A tryptophan on one of the target's helices is the landmark of this site, touched by both helices of the starting binder. The target is a STAS/SEC14 domain-containing protein from Pseudomonadota, and the binder is a 94-residue minibinder.

Target sequence: MITINQESNNLVIAMVLSEFTLADFKELEKAADYALQSQDKASLLIDLSDMLGFTVDVAWEEIRFARQHAKDFDRIAVVTDDQWVQWSTWLARIFTDAEMQVFDDYVTALAWVQKG

Starting binder: SPEDEEEIAELEYEMAEFAKVIEKLVPKLLKAVKEAKEVEYKIEHGHGSGELYERLAELEREIDALAYSILENLKEASKRLRRVRRIEKKMANQ

Co-folded model of the target and the binder:
Amino acid sequence: MITINQESNNLVIAMVLSEFTLADFKELEKAADYALQSQDKASLLIDLSDMLGFTVDVAWEEIRFARQHAKDFDRIAVVTDDQWVQWSTWLARIFTDAEMQVFDDYVTALAWVQKG
Amino acid sequence: SPEDEEEIAELEYEMAEFAKVIEKLVPKLLKAVKEAKEVEYKIEHGHGSGELYERLAELEREIDALAYSILENLKEASKRLRRVRRIEKKMANQ
């Protein structure tokens, strides 16, 4: 389950609750594409702190999306205290020019991603 | 309890084993990505050939396989961490 808010024309905030599904990923993809229609670059805050699980298929689609949009994002903040999810975020850094950072606190992540 | 502590230790051992696999795969992935970027650069600057396009396709398949395998190990490690946290929460509620 995913909740998505567009905080400004170029900042998308997503919160994942329970399982991160392919349908949830499609909603995130749509929101990111919409933000990119009005701006050359967008920023993402993805809050995974309440995520209870994900599948390899979803994580794989995230990697493909990062590769497809390698130059389209300015800052990507990911909120998680799961060291293995942190590692998957750092794996995605290989495929994007965006500044990517991992935080264990939403408020800190929001402040950082808005500096862009 | 001693049973809970022993289960946590086993789960942590499993996480370390997944981490060892990841440690072996990441350098291979980084090498493949570096080579793919070099081939892409040559193609973009007018040196494209059938051989370079074939090499790029081979590298992309290798990158996909390595990334998928790393993600599998990360998912399995995360699953163990969530189980450790459920046990720790149970112990704290006693």
């Amino acid at each position: 389950m995913i909740t998505i808010n567009q905080e400004s024309n170029n900042l998308v905030i997503a919160m994942v609750l329970s399982e991160f599904t392919l349908a949830d990923f499609k909603e995130l993809e749509k929101a990111a594409d919409y933000a990119l229609q009005s701006q050359d670059k967008a920023s993402l805050l993805i809050d995974l702190s309440d995520m209870l699980g994900f599948t390899v298929d979803v994580a794989w689609e995230e990697i493909r999306f990062a590769r497809q949009h390698a130059k389209d994002f300015d800052r990507i903040a990911v909120v998680t205290d799961d060291q293995w999810v942190q590692w998957s975020t750092w794996l995605a850094r290989i495929f994007t020019d965006a500044e990517m950072q991992v935080f264990d606190d939403y408020v800190t992540a929001l402040a950082w991603v808005q500096k862009g | 309890s001693p049973e809970d502590e022993e289960e946590i230790a086993e789960l942590e051992y499993e996480m370390a084993e997944f981490a060892k696999v990841i440690e072996k795969l990441v350098p291979k992935l980084l090498k493949a990505v570096k080579e793919a970027k070099e081939v892409e650069y040559k193609i973009e600057h007018g040196h494209g050939s059938g051989e370079l396009y074939e090499r790029l396709a081979e590298l992309e398949r290798e990158i996909d396989a390595l990334a998928y395998s790393i993600l599998e190990n990360l998912k399995e490690a995360s699953k163990r961490l969530r189980r450790v946290r459920r046990i720790e929460k149970k112990m704290a509620n006693q």

That tryptophan, W84, belongs to a largely hydrophobic target surface that includes F54, V56, W60, W87, W90, L91, I94 and F95, flanked by R67 at one end and D81 and D82 at the other. All structures and outcomes described here are computational predictions, and none has been measured experimentally. Each step substitutes binder residues in the working design, the best so far, and only improvements are carried forward.

## Step 1: positions 60 and 85

E60->D + R85->K gives a poorer predicted binder. The shorter aspartate loses the salt bridge to target R67. Lysine keeps the salt bridge and backbone hydrogen bond to target D81, but not arginine's packing against it. Both charges are conserved, so reach or shape may be responsible.

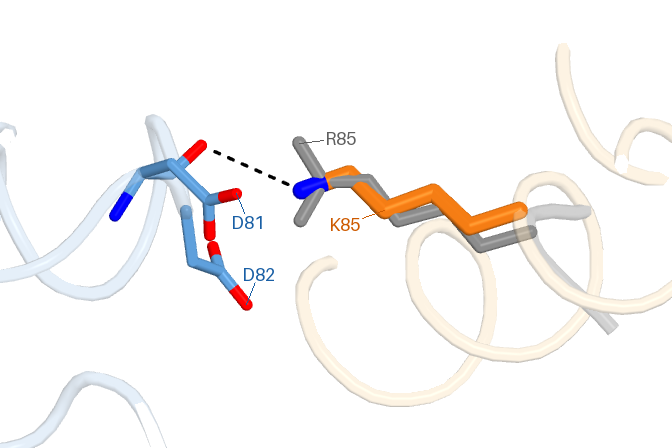
R85->K near target D81 and D82, with the old side chain gray, the new one orange and target residues blue. Dashes in these pictures mark polar contacts in a single prediction; the description keeps to bonds found in a majority of the models.

## Step 2: positions 60 and 78

With E60->D + S78->H, predicted affinity falls sharply. Beforehand, binder E60 pairs with target R67, while S78 hydrogen-bonds to target D82 and rests against W84. The variant cannot be placed reliably on the target, so there are no new contacts to explain the loss.

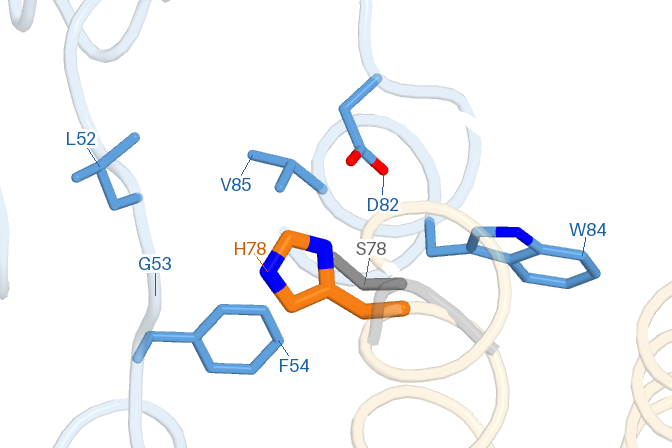
S78->H beside target F54, D82, W84 and V85.

## Step 3: positions 75 and 77

K75->R + A77->G makes a far better predicted binder and becomes the working design. Arginine retains lysine's contacts with target F54 and V56, adds T55, and hydrogen-bonds to the F54 backbone. Glycine exchanges alanine's packing against target W84 for a backbone hydrogen bond to it. That ring also meets binder F18 and I22 in place of A19. Removing a methyl group may let the tryptophan settle between the helices, although this step cannot separate the two substitutions.

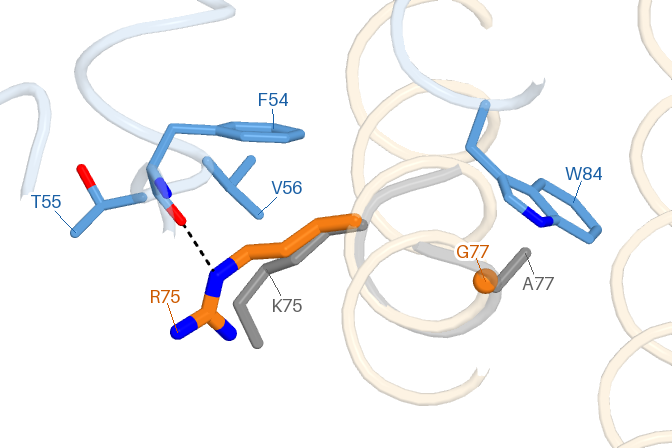
K75->R + A77->G with target F54, T55, V56 and W84.

## Step 4: positions 78 and 82

After S78->K + R82->D, predicted affinity falls steeply. Lysine gains a salt bridge to target D82 and contacts with F54 and V85. The new aspartate, however, gives up arginine's packing and backbone hydrogen bond at target L52 and sits close to target D82. Repulsion between the acids plausibly outweighs the gains.

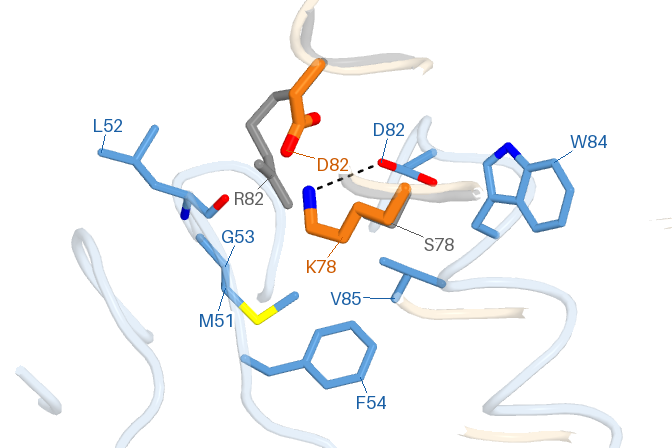
S78->K + R82->D among target L52, F54, D82, W84 and V85.

## Step 5: positions 70, 75 and 90

I70->M + R75->K + K90->R leaves predicted affinity about the same and is not kept. Methionine touches target L91 as isoleucine does, and binder position 90 has no lasting contact either way. Lysine loses target T55 and the F54 hydrogen bond, while binder V33 leaves target F95, suggesting these contacts are dispensable here.

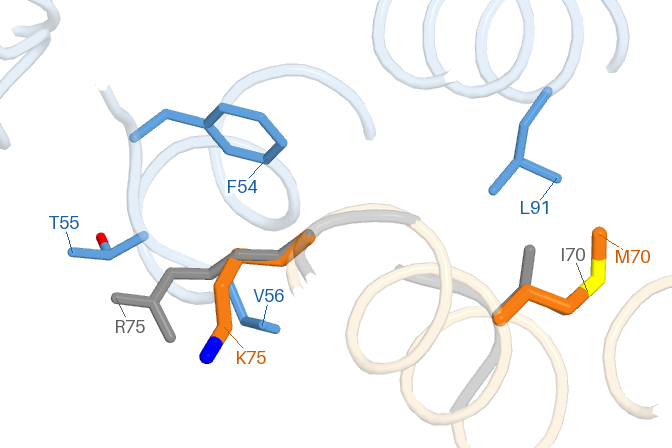
R75->K + I70->M with target F54, T55, V56 and L91.

## Step 6: positions 16 and 85

The variant A16->N + R85->K is a poorer predicted binder. Neither residue at position 16 engages the target steadily. Lysine preserves the salt bridge to target D81 but loses the packing and backbone hydrogen bond. Together with step 1, this suggests that arginine's broad guanidinium group supplies more than charge.

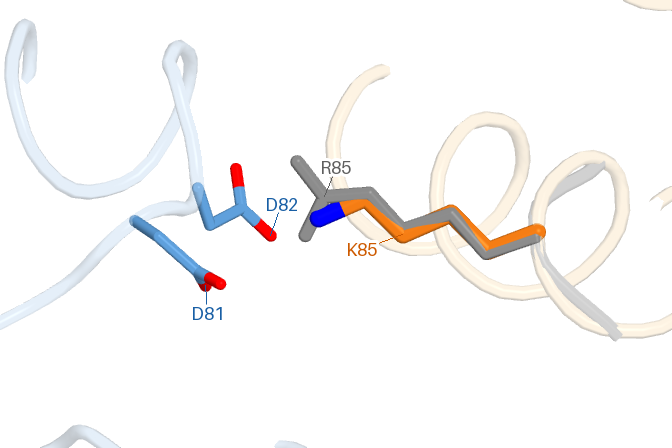
R85->K opposite target D81 and D82.

## Step 7: positions 72 and 82

With E72->V + R82->K, predicted affinity is essentially unchanged, and the working design stands. Valine takes over glutamate's contact with target V56. Lysine stays against target L52 and trades the backbone hydrogen bond there for a salt bridge to target D82, perhaps an even exchange. Binder V33 again loses target F95.

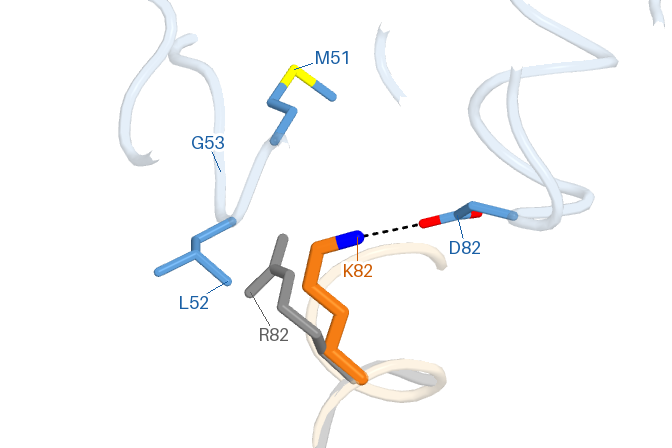
R82->K near target M51, L52, G53 and D82.

## Step 8: positions 72 and 77

E72->V + G77->A yields a much poorer predicted binder. Valine still meets target V56, but alanine undoes the arrangement around target W84: the backbone hydrogen bond disappears, and the ring returns from binder F18 and I22 to A19. Since E72->V is tolerated in step 7, the restored methyl group is the likely cause.

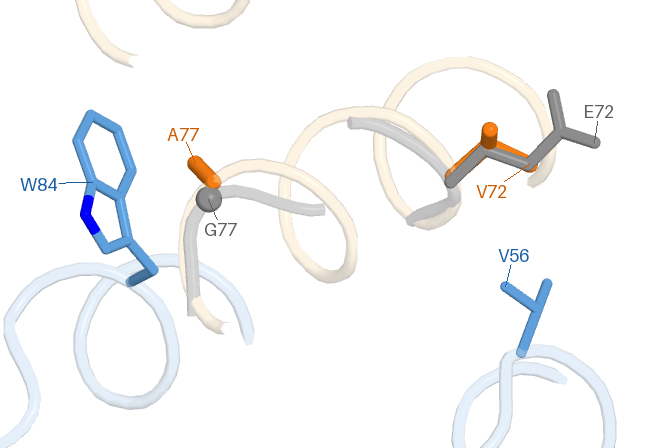
E72->V + G77->A with target V56 and W84.

## Step 9: positions 30 and 75

On introducing L30->F + R75->K, predicted affinity falls. Phenylalanine keeps leucine's contact with target I94, and lysine lies along target F54, T55 and V56 without the hydrogen bond. Step 5 tolerates that lysine, so the bulkier ring may contribute, though the contacts do not show how.

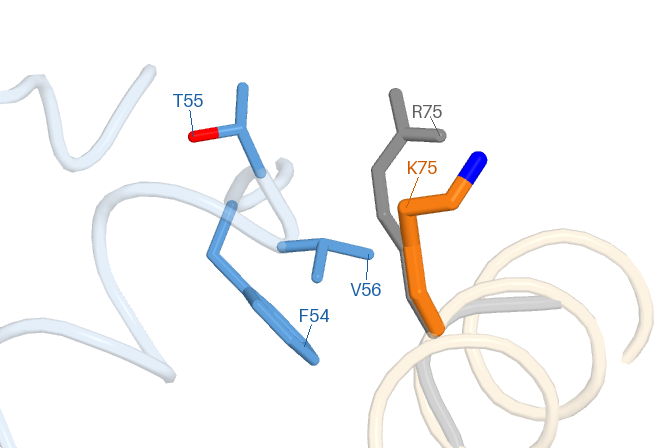
R75->K alongside target F54, T55 and V56.

## Step 10: positions 18 and 71

F18->D + L71->E produces a far poorer predicted binder, with no dependable docked structure. In the working design, F18 lies against target W84 and L71 against target A59, W60 and L91. Burying carboxylates in such nonpolar surroundings is probably costly, since they must shed water without gaining a charged partner.

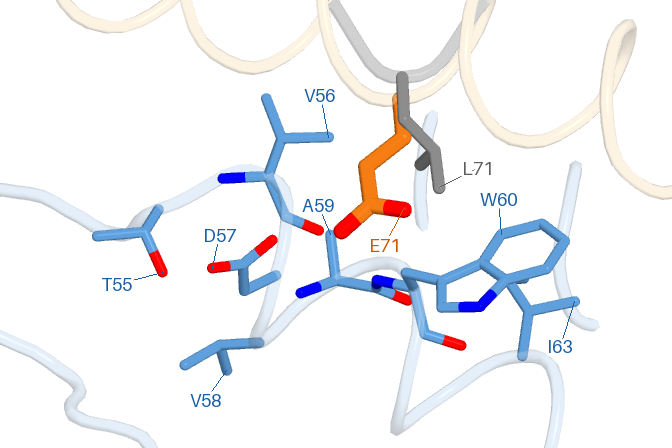
L71->E laid onto the earlier design's pose, near target V56, D57, A59 and W60.

## Step 11: positions 68 and 85

Under Y68->I + R85->Y, predicted affinity declines. Isoleucine still reaches target W60 but loses V56. Tyrosine at 85 keeps the hydrogen bond to the target D81 backbone, yet loses the packing and, being neutral, the salt bridge. Either substitution could account for the decline.

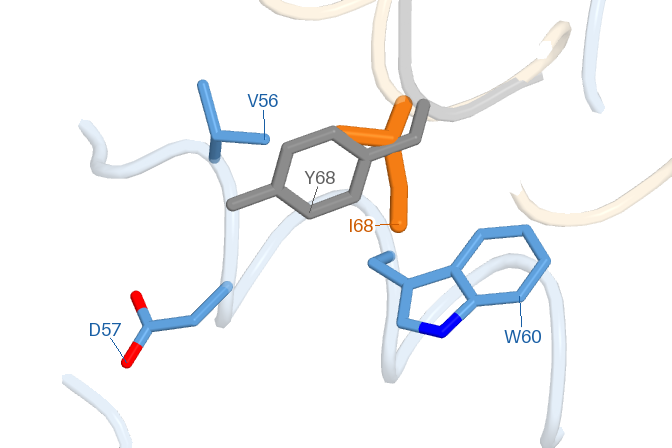
Y68->I beside target V56, D57 and W60.

## Step 12: positions 15 and 74

With M15->Q + L74->I, predicted affinity rises, and both substitutions are kept. Glutamine lies against target W84 as methionine does, and its amide adds a hydrogen bond. Isoleucine preserves the contacts with target W84, W87 and S88. Elsewhere, binder Y68 gains a hydrogen bond to target D57 and binder S78 reaches target F54, so a small adjustment in fit may also help.

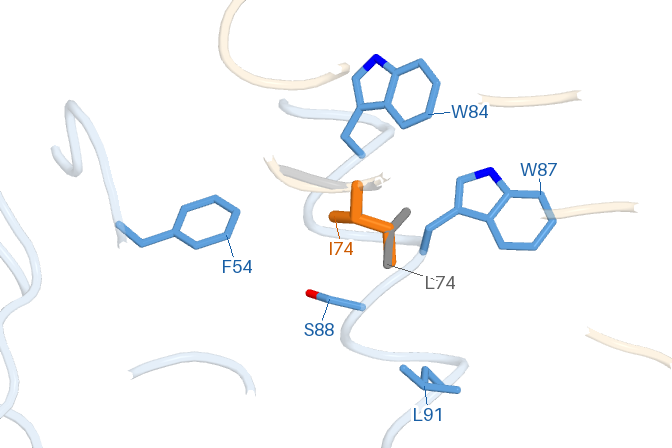
L74->I amid target F54, W84, W87, S88 and L91.

## Step 13: positions 26, 78 and 81

V26->A + S78->H + L81->N gives a better predicted binder and the new working design. Valine only grazes target W87, whereas alanine rests against W90. Histidine retains target F54 and W84 but loses serine's hydrogen bond to D82. Asparagine supplies one instead, keeping target W84 while giving up leucine's packing with D82 and Q83. This handover may explain why histidine is accepted here, although the background also differs from step 2.

Binder Q15 additionally hydrogen-bonds to target Q83 and binder L29 meets target I94, while Y68 loses its bond to target D57 and R85 its packing with target D81.

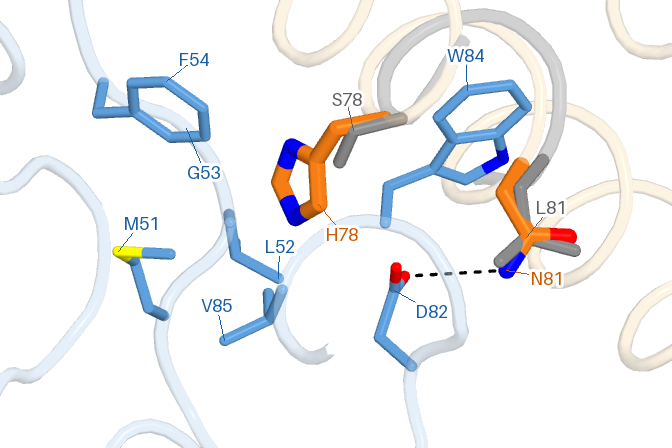
S78->H + L81->N with target F54, D82, W84 and V85.

## Step 14: positions 22 and 23

I22->L + E23->N is a comparable predicted binder and is not adopted. Leucine covers target W84 and W87 as isoleucine does, and position 23 remains at the fringe of W87. New contacts from binder A26 to target W87 and binder L29 to target W90 bring no evident benefit.

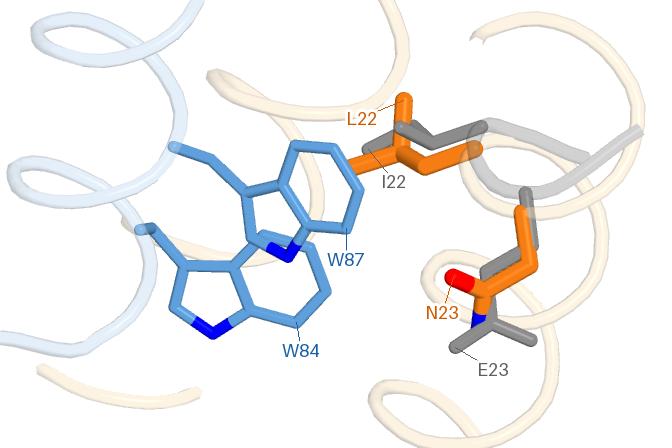
I22->L + E23->N next to target W84 and W87.

## Step 15: positions 71 and 75

After L71->S + R75->G, predicted affinity falls. Serine only skims the hydrophobic patch where leucine engages target A59, W60 and L91. Glycine forfeits arginine's hydrogen bond and close packing along target F54 to V56. Fresh contacts with target F95, L91 and F54 elsewhere apparently cannot replace the lost side chains.

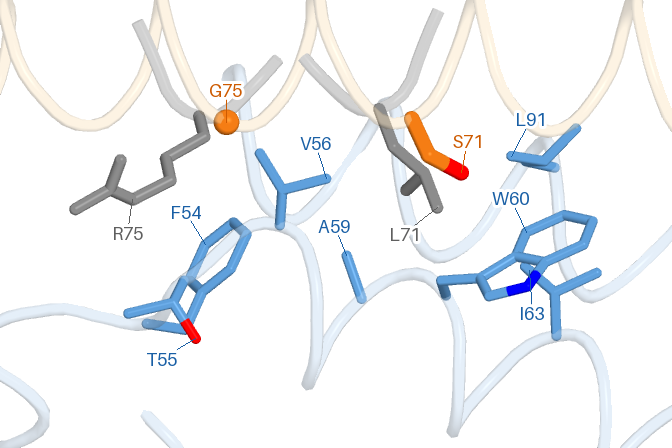
L71->S + R75->G facing target F54, V56, A59, W60 and L91.

## Step 16: positions 29, 37 and 78

L29->M + K37->W + H78->I results in a much poorer predicted binder. Position 29 moves from target I94 to W90 and L91, and position 37 loses its faint touch on I94. Isoleucine keeps target F54 and W84 and adds V85. Binder A67 and L71 shift from target W60 to target I63, and Q15 loses its bond to target Q83, suggesting a wider disturbance with no single identifiable cause.

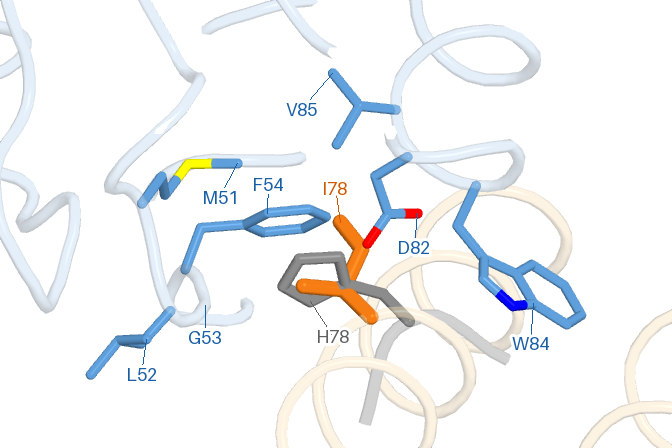
H78->I near target F54, D82, W84 and V85.

## Step 17: positions 29, 37 and 74

With L29->K + K37->N + I74->V, predicted affinity falls greatly. Lysine contacts target F95 instead of I94, asparagine finds no steady partner, and the smaller valine no longer reaches target W87. Binder A26 and L30 lose target W90, and binder I63 loses target F95. This thinner hydrophobic coverage probably outweighs the new contacts of H78 with target D82 and V85.

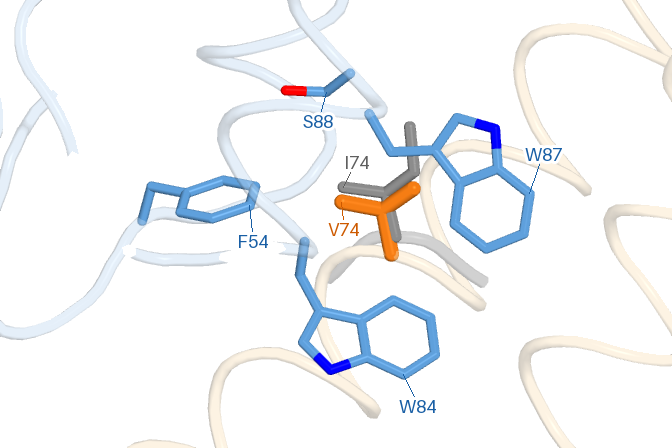
I74->V among target F54, W84, W87 and S88.

## Step 18: positions 64, 74 and 75

D64->V + I74->L + R75->K is a poorer predicted binder. Valine stays against target W60 but cannot form aspartate's salt bridge to R67. Leucine keeps the same partners as isoleucine, and lysine loses target T55 and the F54 hydrogen bond. The missing polar interactions may matter more than the packing gained by binder L71 and H78.

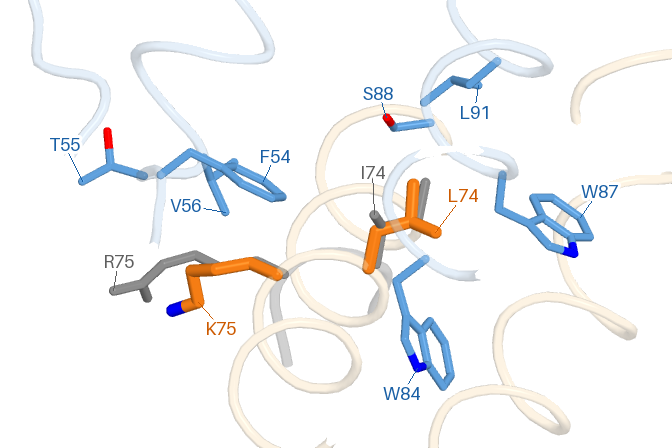
I74->L + R75->K with target F54, T55, V56, W84, W87 and S88.

## The resulting interface

The best design is that of step 13, a far better predicted binder than the start, with a confidently modelled interface. It carries M15->Q + V26->A + L74->I + K75->R + A77->G + S78->H + L81->N.

Final binder: SPEDEEEIAELEYEQAEFAKVIEKLAPKLLKAVKEAKEVEYKIEHGHGSGELYERLAELEREIDALAYSILENIREGHKRNRRVRRIEKKMANQ

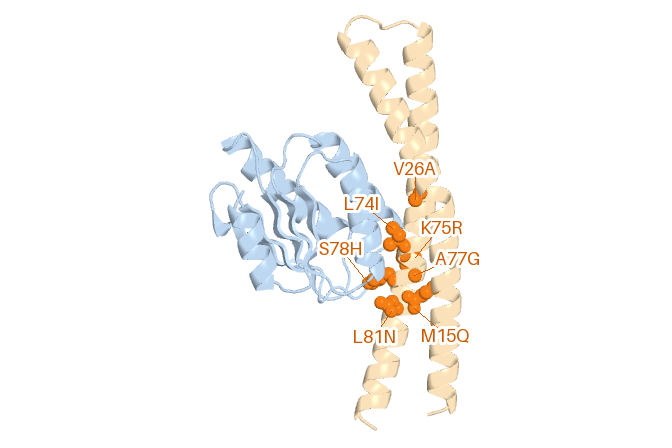
The final complex, with the target pale blue, the binder pale orange and side chains that differ from the start as orange spheres.

The predictions favor, above all, a close fit around target W84. Glycine at binder position 77 appears to make room for the ring, with F18, isoleucine or leucine at 22, and I74 providing nonpolar walls. Binder Q15, H78 and N81 complete its surroundings, the amides adding hydrogen bonds, although each arrives with other substitutions.

Across the rest of the hydrophobic surface, the predictions favor binder Y68 and L71 against target W60, and aliphatic residues at 26, 29 and 30 over target W90 and I94. At the margins they favor complementary polar groups: aspartate at 64 for target R67, arginine at 85 for target D81, and arginine or lysine at 82 for target D82. Arginine at 75 bonds to the target F54 backbone, though lysine is tolerated in one variant.

The changes to avoid, by these predictions, are adding even a methyl group at binder position 77, placing an acid beside target D82 or against the hydrophobic surface, and trimming the side chains at binder positions 71 and 74.